# Fitting an antibody Fv to a bacterial mRNA interferase

The starting design is an antibody Fv that sits across an acidic loop of its target, a bacterial mRNA interferase, and reaches a nearby helix.

Target sequence: MELNRGDIVIVNLYPKKGDEVGKIRPAVIISGNDENSILDTVILLPFSTDLLDDMFPYRLRIEKRDNLKENSDILINQIRTLSKTRIKEKIAKLSNEEYDLVIQALCKNFQ

Starting design: VH: QVQLVQSGAEVKKPGSSVKVSCKASGYISDYVSYSWVRQAPGQGLEWIGGINVVTLRRNYNAKFQGRVTITVDKSTTTAYMELSSLRSEDTAVYFCARANQEGLILGMDVWGQGTTVTVSS VL: DIQMTQSPSSLSASVGDRVTITCKASQSIRNLLAWYQQKPGKAPKFLIYAASNLASGVPDRFSGSGSGTDFTLTISSLQPEDFATYFCQQLPRTPYTFGQGTKLEIK

A model of the two together, with the target as the first chain:
């Protein structure tokens, strides 16, 4: 399975630890395509359907699209590095504008 | 200190529109949102809607859906609320308020002075 | 929409009294509750965020507590300047509903 930055995928996040999100849920790949093609892992952010309005830059609202069936929030602060074997399928993709907002939020939150 | 200064009082006829401005001055983070809240005479506070300055995503109270437009002009640091198809029950003081998203302070930490809108025949 | 119910609707108290105002949400809002003070003819003033954190410049006689659906605002020793109407508000689930307000009158 070819994995590209901005791809929205179904991912297995078990086991859950503490207040981390777990379970099988959508996530967006944020690692670069060189890394995605060569390394055994990807970097991603999970989604939640427990929506909280106006939470940017801690969350970014993504409307349902393609095989993402529910409006969701990207959890900017829940960054994960996972084995590619945890990725079940690709279901949608961010626009370039949405991807840029995710990166902007990540960078802002480490400042 | 951030300050929010709103446009002056308005007297309007039913069926017309009003556009209220809210100019921010002082230090202004890019990571803010603006909300509009109204208060009819002798009544409580009612949230109308808001806009995030970075994403430009708007959220409206369904009660006002289709009648309200909220915008922001970043170059002048001014938020606007336009309410159309005015009715007598829209007579109220209209406040703008800011939420600073940095630091997860979830609340409206700075308020404008309010704009009185009177809708009468 | 999440309904916010305050009690009492009004109360009278003397300077130095301990005052408690309650706010109840129709469904869990975790700790995502703010409190505001409003004096006649003025804009609301931000008092408390996330149920229990004092906003900048708020005297420490004000405190907030609660989580889930039940919240309280407490003024430990009432001062003459505390005459006002107090509102709770839930965030961040739109519409950002307010309680109906509690009018605090100083005897």
């Amino acid at each position: 399975m070819e994995l590209n930055r901005g791809d929205i995928v179904i991912v297995n996040l078990y086991p859950k630890k503490g207040d981390e999100v777990g379970k099988i849920r959508p996530a967006v790949i944020i690692s670069g395509n060189d890394e995605n093609s060569i390394l055994d892992t990807v970097i991603l952010l999970p989604f939640s359907t427990d929506l909280l309005d106006d939470m940017f830059p801690y969350r970014l609202r993504i409307e349902k699209r393609d095989n993402l069936k529910e409006n969701s929030d990207i959890l900017i602060n829940q960054i994960r590095t996972l084995s590619k074997t945890r990725i079940k399928e690709k279901i949608a993709k961010l626009s370039n504008e949405e991807y840029d907002l995710v990166i902007q939020a990540l960078c802002k939150n480490f400042q | 200190q951030v300050q929010l200064v709103q446009s002056g009082a308005e007297v309007k006829k039913p069926g017309s529109s009003v556009k209220v401005s809210c100019k921010a001055s002082g230090y202004i983070s890019d990571y803010v949102s603006y909300s509009w809240v109204r208060q009819a005479p002798g009544q409580g506070l009612e949230w109308i809607g808001g806009i995030n300055v970075v994403t430009l995503r708007r959220n409206y109270n369904a009660k006002f859906q289709g009648r309200v437009t909220i915008t922001v002009d970043k170059s002048t640091t001014t938020a606007y609320m336009e309410l159309s198809s005015l009715r007598s029950e829209d007579t109220a003081v209209y406040f703008c308020a800011r939420a600073n998203q940095e630091g997860l302070i979830l609340g409206m930490d700075v308020w404008g002075q309010g704009t009185t809108v009177t809708v009468s025949s | 929409d999440i309904q916010m119910t305050q009690s009492p609707s009004s109360l009278s108290a003397s300077v130095g009294d301990r005052v408690t105002i309650t706010c109840k949400a129709s469904q869990s809002i975790r700790n995502l509750l703010a409190w505001y003070q409003q004096k006649p003819g003025k804009a609301p003033k931000f008092l408390i965020y996330a149920a229990s954190n004092l906003a900048s410049g708020v005297p420490d006689r004000f405190s907030g507590s609660g989580s889930g659906t039940d919240f309280t605002l407490t003024i430990s020793s009432l001062q003459p300047e505390d005459f006002a109407t107090y509102f709770c508000q839930q965030l961040p689930r739109t519409p950002y509903t307010f309680g109906q307000g509690t009018k605090l009158e100083i005897k």

All structures and binding outcomes here come from computation, and none is measured. Binder residues are marked VH or VL, unmarked residues are the target's, and numbering runs sequentially along each chain.

CDR-L3 lies along target D50 to M55. All three VH loops meet at D54, and between them they also cover M55 to Y58 and touch Q104 and K108 on the helix. Each round mutates the parent sequence, meaning the best design so far.

## CDR-H3, CDR-L3 and CDR-H1

Problem 1. Claim: Q to N at VH position 101, in CDR-H3, makes a better predicted binder than the parent sequence. Agree or disagree?

Solution. Disagree; it is about equal, and glutamine stays. The shorter amide still hydrogen-bonds to the side chain and backbone of D54. An added bond to the F56 backbone brings no evident benefit.

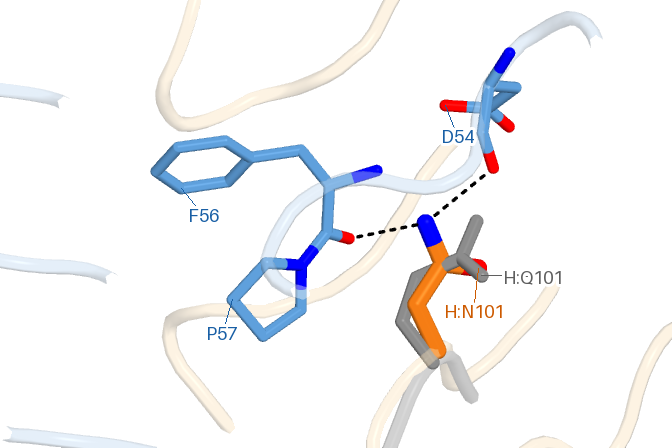
Q to N at VH 101, with the old side chain gray, the new one orange, and target D54, F56 and P57 blue. These views use one predicted model apiece and draw its polar contacts as dashes; some don't hold up in repeat predictions, and the text doesn't count them.

Problem 2. Is there any predicted binding penalty from G to A at VH position 103, in CDR-H3?

Solution. None, and no bonus either, so glycine stays. Its backbone hydrogen-bonds to Y58, whereas alanine makes no lasting contact, which suggests that this bond contributes little.

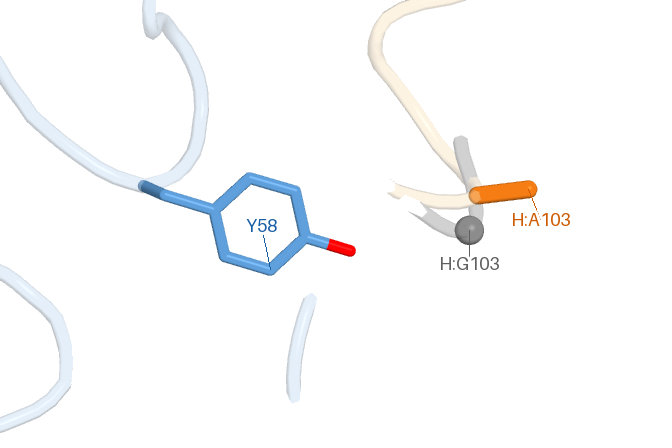
G to A at VH 103, beside target Y58.

Problem 3. Which direction does predicted binding move with P to V at VL position 92, in CDR-L3?

Solution. Sharply downward, so proline stays. It rests against L52 and M55 and shares a backbone-to-backbone hydrogen bond with D53. The valine variant cannot be placed reliably on the target, so its contacts offer no explanation. Proline's ring may hold the loop in shape.

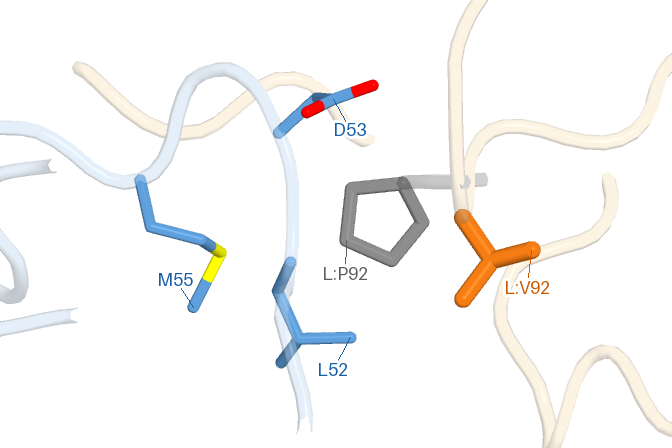
P to V at VL 92, with target L52, D53 and M55.

Problem 4. With Y to I at VH position 31, in CDR-H1, is the variant predicted to bind more strongly or more weakly than the parent sequence?

Solution. More weakly, and tyrosine remains. It lies against F56, P57 and K108 and hydrogen-bonds to Q104. Isoleucine keeps none of this, and VH E102 also loses its packing and salt bridge with K108. The shorter, branched side chain probably cannot span the target's loop and helix.

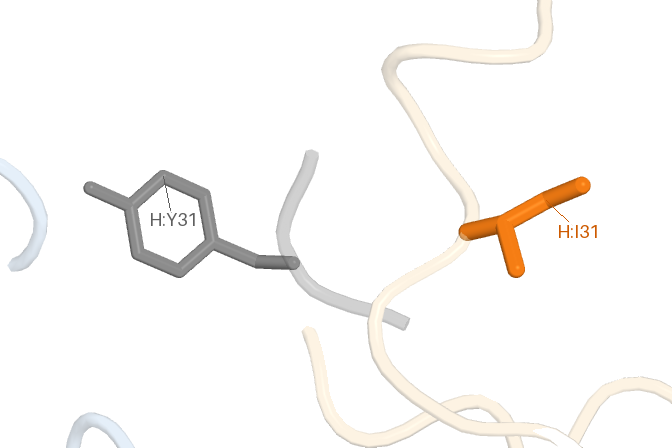
Y to I at VH 31, with the old binder laid onto the new pose and no target residue close enough to draw.

## Around target D53 and D54

Problem 5. Do V to T at VH position 53 (CDR-H2) and Q to H at VH position 101 together reduce affinity?

Solution. No, predicted affinity increases, and both mutations enter the parent sequence. VH 53 makes no stable target contact before or after. Histidine gives up glutamine's bond to the D54 backbone, but keeps the side-chain bond, packs against D54 and bonds to Y58 through its own backbone. That points toward histidine, though this round cannot separate the two mutations.

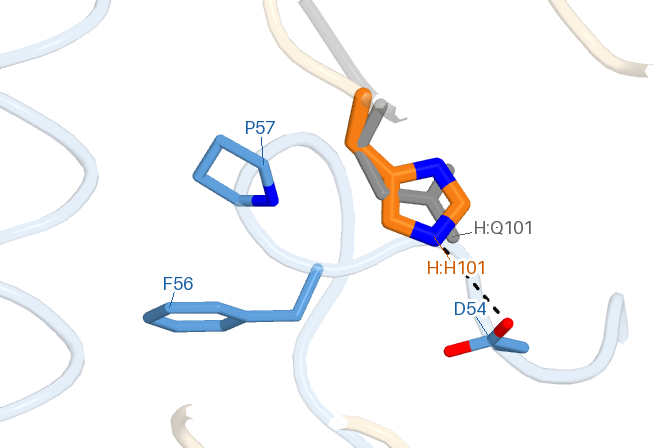
Q to H at VH 101, with target D54, F56 and P57.

Problem 6. Claim: reverting H to Q at VH position 101 improves predicted binding. Agree or disagree?

Solution. Disagree; it is predicted to bind worse. Glutamine regains the bond to the D54 backbone but loses the packing and the Y58 bond. With VH T53 unchanged, this round isolates a benefit from histidine, which stays. Its flat, polar ring plausibly fits against D54 better than a flexible amide.

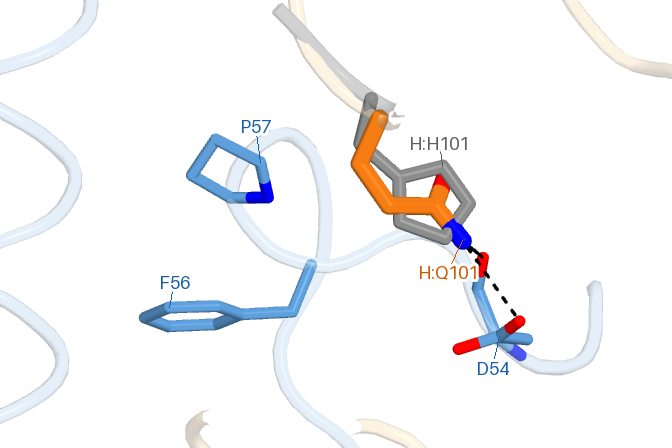
H to Q at VH 101, with target D54, F56 and P57.

Problem 7. Any binding penalty from T to D at VL position 94, in CDR-L3?

Solution. Yes, a large predicted one, so threonine stays. It packs against D53 and bonds to it through both backbone and side chain. Aspartate loses the side-chain bond and sets one negative charge beside another, making repulsion the likely cause. VL Y96 also loses its bond to the D53 backbone.

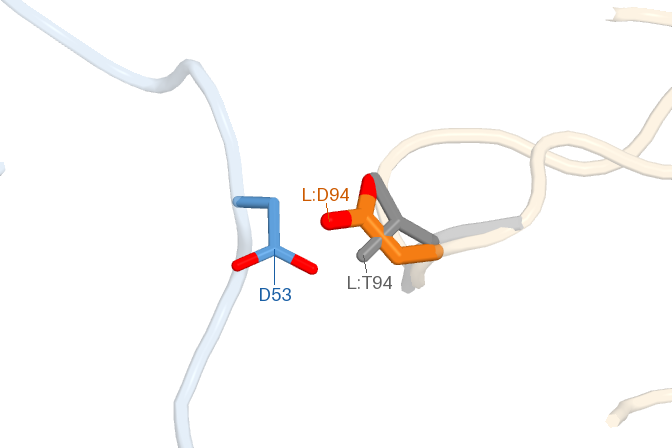
T to D at VL 94, beside target D53.

Problem 8. Which way does computed binding move with H to S at VH position 101 plus L to V at VH position 106, both in CDR-H3?

Solution. Downward, and neither is kept. Serine loses histidine's hold on D54 and only grazes F56, P57 and Y58, while valine loses leucine's contact with M55. Both seem too short, but their shares of the loss are unknown.

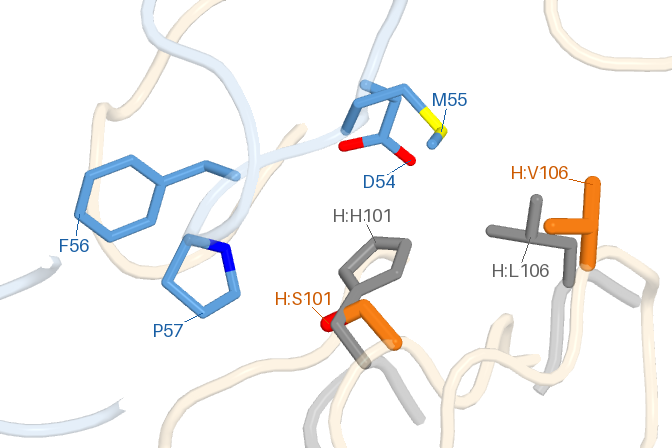
H to S at VH 101 and L to V at VH 106, with target D54, M55, F56 and P57.

Problem 9. Does T to R at VL position 94 give a stronger or weaker predicted binder?

Solution. Weaker, so threonine stays again. Arginine forms salt bridges with D53 and D54, but loses threonine's side-chain hydrogen bond and approaches the positive R61. Elsewhere, VH T55, VH R57 and VL Y96 gain contacts, while VH S33 and VH N52 lose their bonds to D54. Disturbing that network may cost more than the bridges repay.

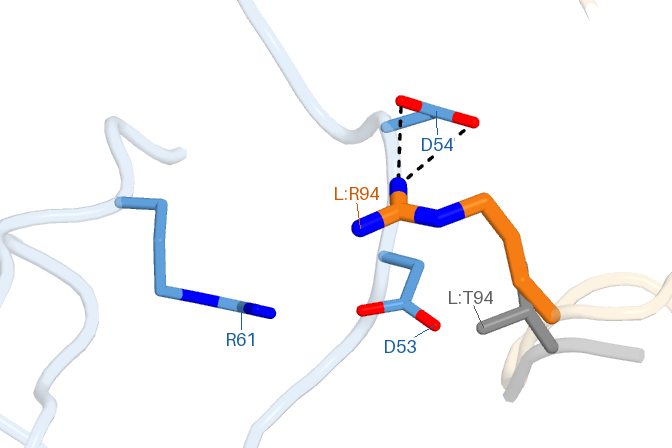
T to R at VL 94, with target D53, D54 and R61.

## CDR-L3 and the stretch from D50 to D54

Problem 10. Does P to Y at VL position 92 reduce affinity for the target?

Solution. Yes, modelled affinity decreases, and proline remains. Tyrosine still touches L52 and adds a hydrogen bond to D50, but the backbone bond with D53 disappears, consistent with proline setting the loop's geometry.

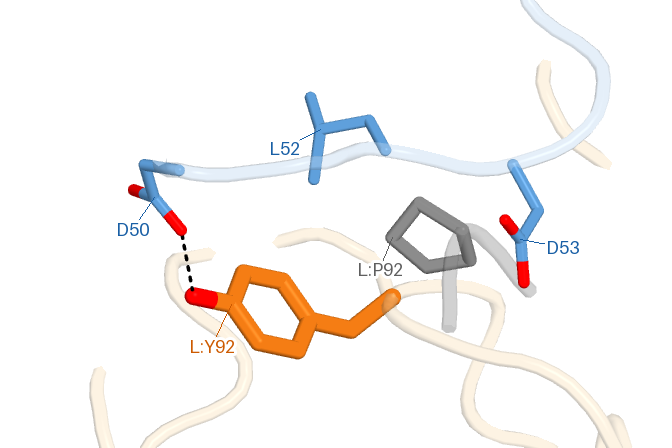
P to Y at VL 92, with target D50, L52 and D53.

Problem 11. Claim: N to G at VH position 59 (CDR-H2), together with P to R at VL position 92, beats the parent sequence. Agree or disagree?

Solution. Disagree; predicted binding is worse, and both are dropped. Glycine loses asparagine's faint contact with D53. Arginine keeps the L52 packing and forms a salt bridge with D50 but, like tyrosine, lacks the backbone bond with D53. Either mutation could contribute.

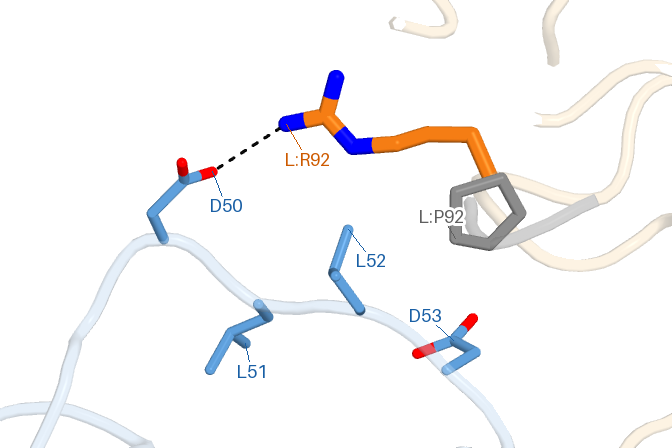
P to R at VL 92, with target D50, L51, L52 and D53.

Problem 12. Any binding penalty from Y to F at VL position 96, in CDR-L3?

Solution. None; it is a predicted bonus, and phenylalanine joins the parent sequence. Removing the hydroxyl trades a hydrogen bond to the D53 backbone for packing against D53 and D54. Perhaps the ring settles closer, or the old bond never repaid the cost of stripping water from the hydroxyl.

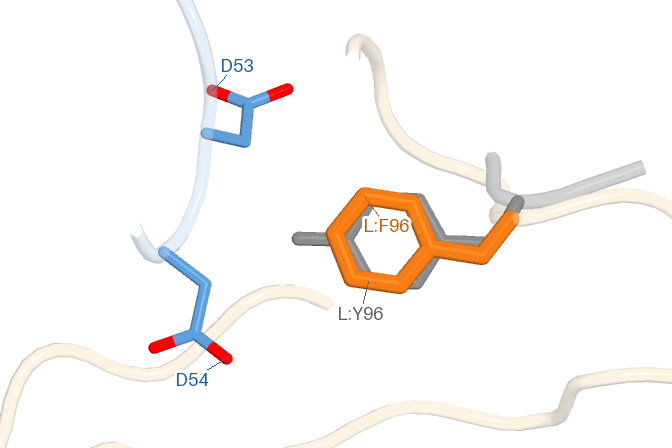
Y to F at VL 96, with target D53 and D54.

Problem 13. Which direction does predicted binding take with S to G at VH position 33 (CDR-H1) and R to K at VL position 93 (CDR-L3)?

Solution. Steeply downward, so neither carries forward. Glycine lacks the hydroxyl that bonds to D54, and VH N52 loses its D54 bond too. Lysine keeps arginine's bond to the L51 backbone but, despite its charge, loses the D50 salt bridge. Two sites change at once, so the damage cannot be assigned to one.

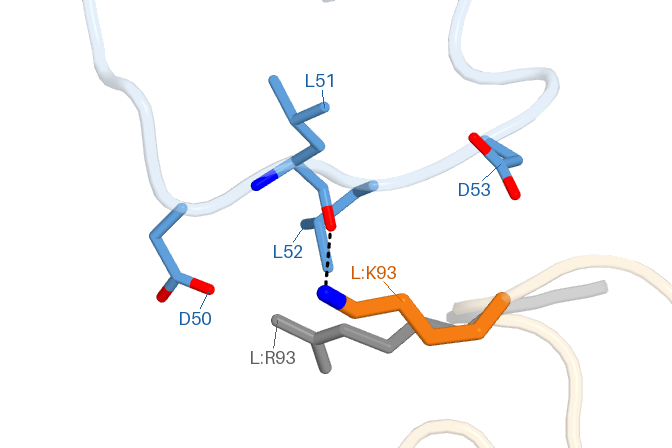
R to K at VL 93, with target D50, L51, L52 and D53.

## The VH side of the interface

Problem 14. Is the variant with A to R at VH position 99, in CDR-H3, a stronger or weaker predicted binder?

Solution. Stronger, and it becomes the parent sequence. Alanine has no sustained contact with the target. Arginine packs against D54, forms a salt bridge with it and hydrogen-bonds to the backbones of D53 and D54. It appears to fill unused space with a complementary charge while leaving the existing bonds to D54 intact.

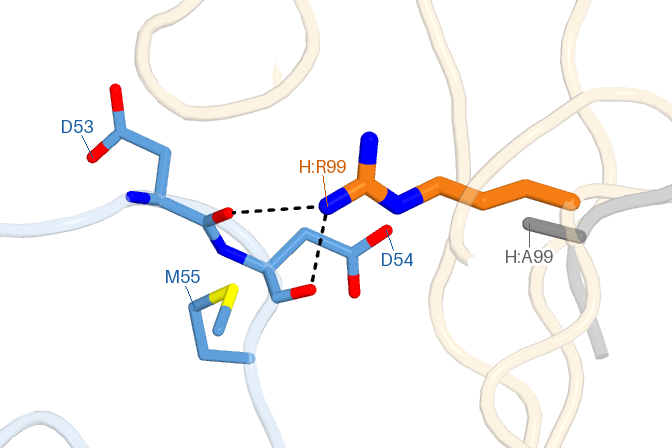
A to R at VH 99, with target D53, D54 and M55.

Problem 15. Does Y to F at VH position 31 reduce affinity?

Solution. No, predicted affinity holds about steady, and tyrosine stays. Phenylalanine keeps the contacts with F56, P57 and K108, and rests against Q104 instead of hydrogen-bonding to it. Taken with the isoleucine result, this suggests the aromatic ring matters more than the hydroxyl.

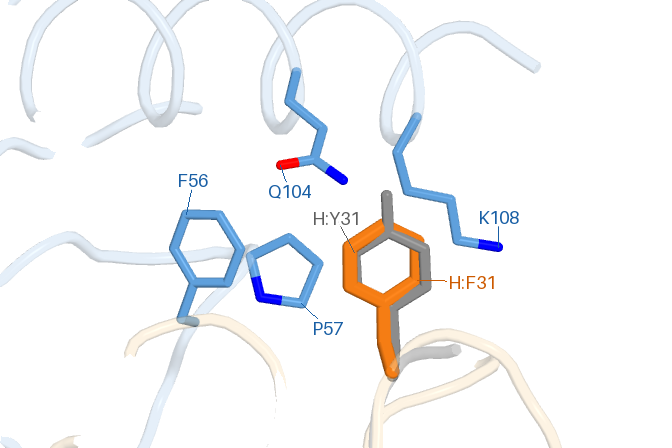
Y to F at VH 31, with target F56, P57, Q104 and K108.

Problem 16. Claim: G to R at VH position 103 gives a better predicted binder. Agree or disagree?

Solution. Disagree; it is about equal, so glycine remains. The backbone bond to Y58 persists and the long side chain adds no contact, probably because it points toward solvent.

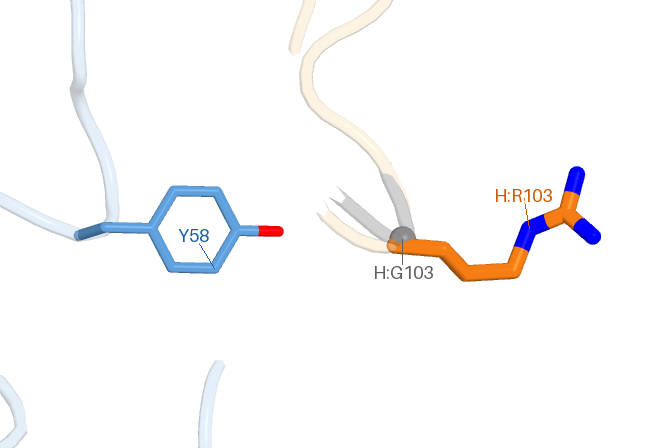
G to R at VH 103, beside target Y58.

## The whole interface

The best design comes from round 14 and carries VH T53, VH R99, VH H101 and VL F96. It is predicted to bind far better than the starting design, with a confidently modelled interface.

Final design: VH: QVQLVQSGAEVKKPGSSVKVSCKASGYISDYVSYSWVRQAPGQGLEWIGGINTVTLRRNYNAKFQGRVTITVDKSTTTAYMELSSLRSEDTAVYFCARRNHEGLILGMDVWGQGTTVTVSS VL: DIQMTQSPSSLSASVGDRVTITCKASQSIRNLLAWYQQKPGKAPKFLIYAASNLASGVPDRFSGSGSGTDFTLTISSLQPEDFATYFCQQLPRTPFTFGQGTKLEIK

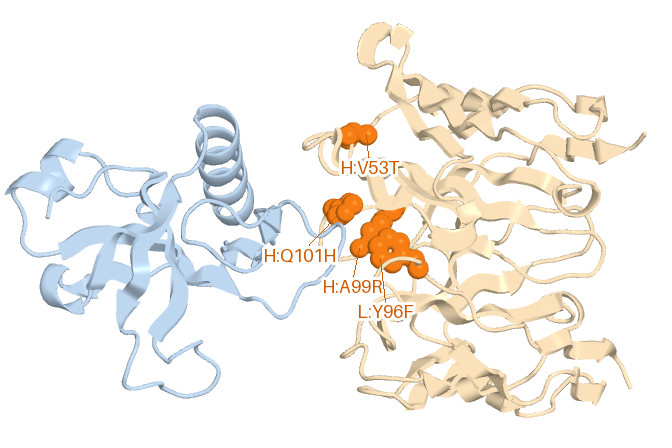
The final complex, with the target pale blue, the binder pale orange and the side chains that differ from the start as orange spheres.

The predictions favor surrounding target D53 and D54 with well-placed partners: arginine at VH 99, histidine at VH 101, phenylalanine at VL 96, and the small hydrogen-bonding side chains of VH S33, VH N52 and VL T94. Around this center they favor proline at VL 92 and an aromatic ring at VH 31. VL R93 against D50 and VH L106 against M55 look worth keeping, although each is changed only alongside another mutation. VH 103 tolerates both small and large side chains.

The predictions argue against an acid beside D53, against shortening the side chains that reach D54 to P57, and against new salt bridges that come at the expense of established hydrogen bonds.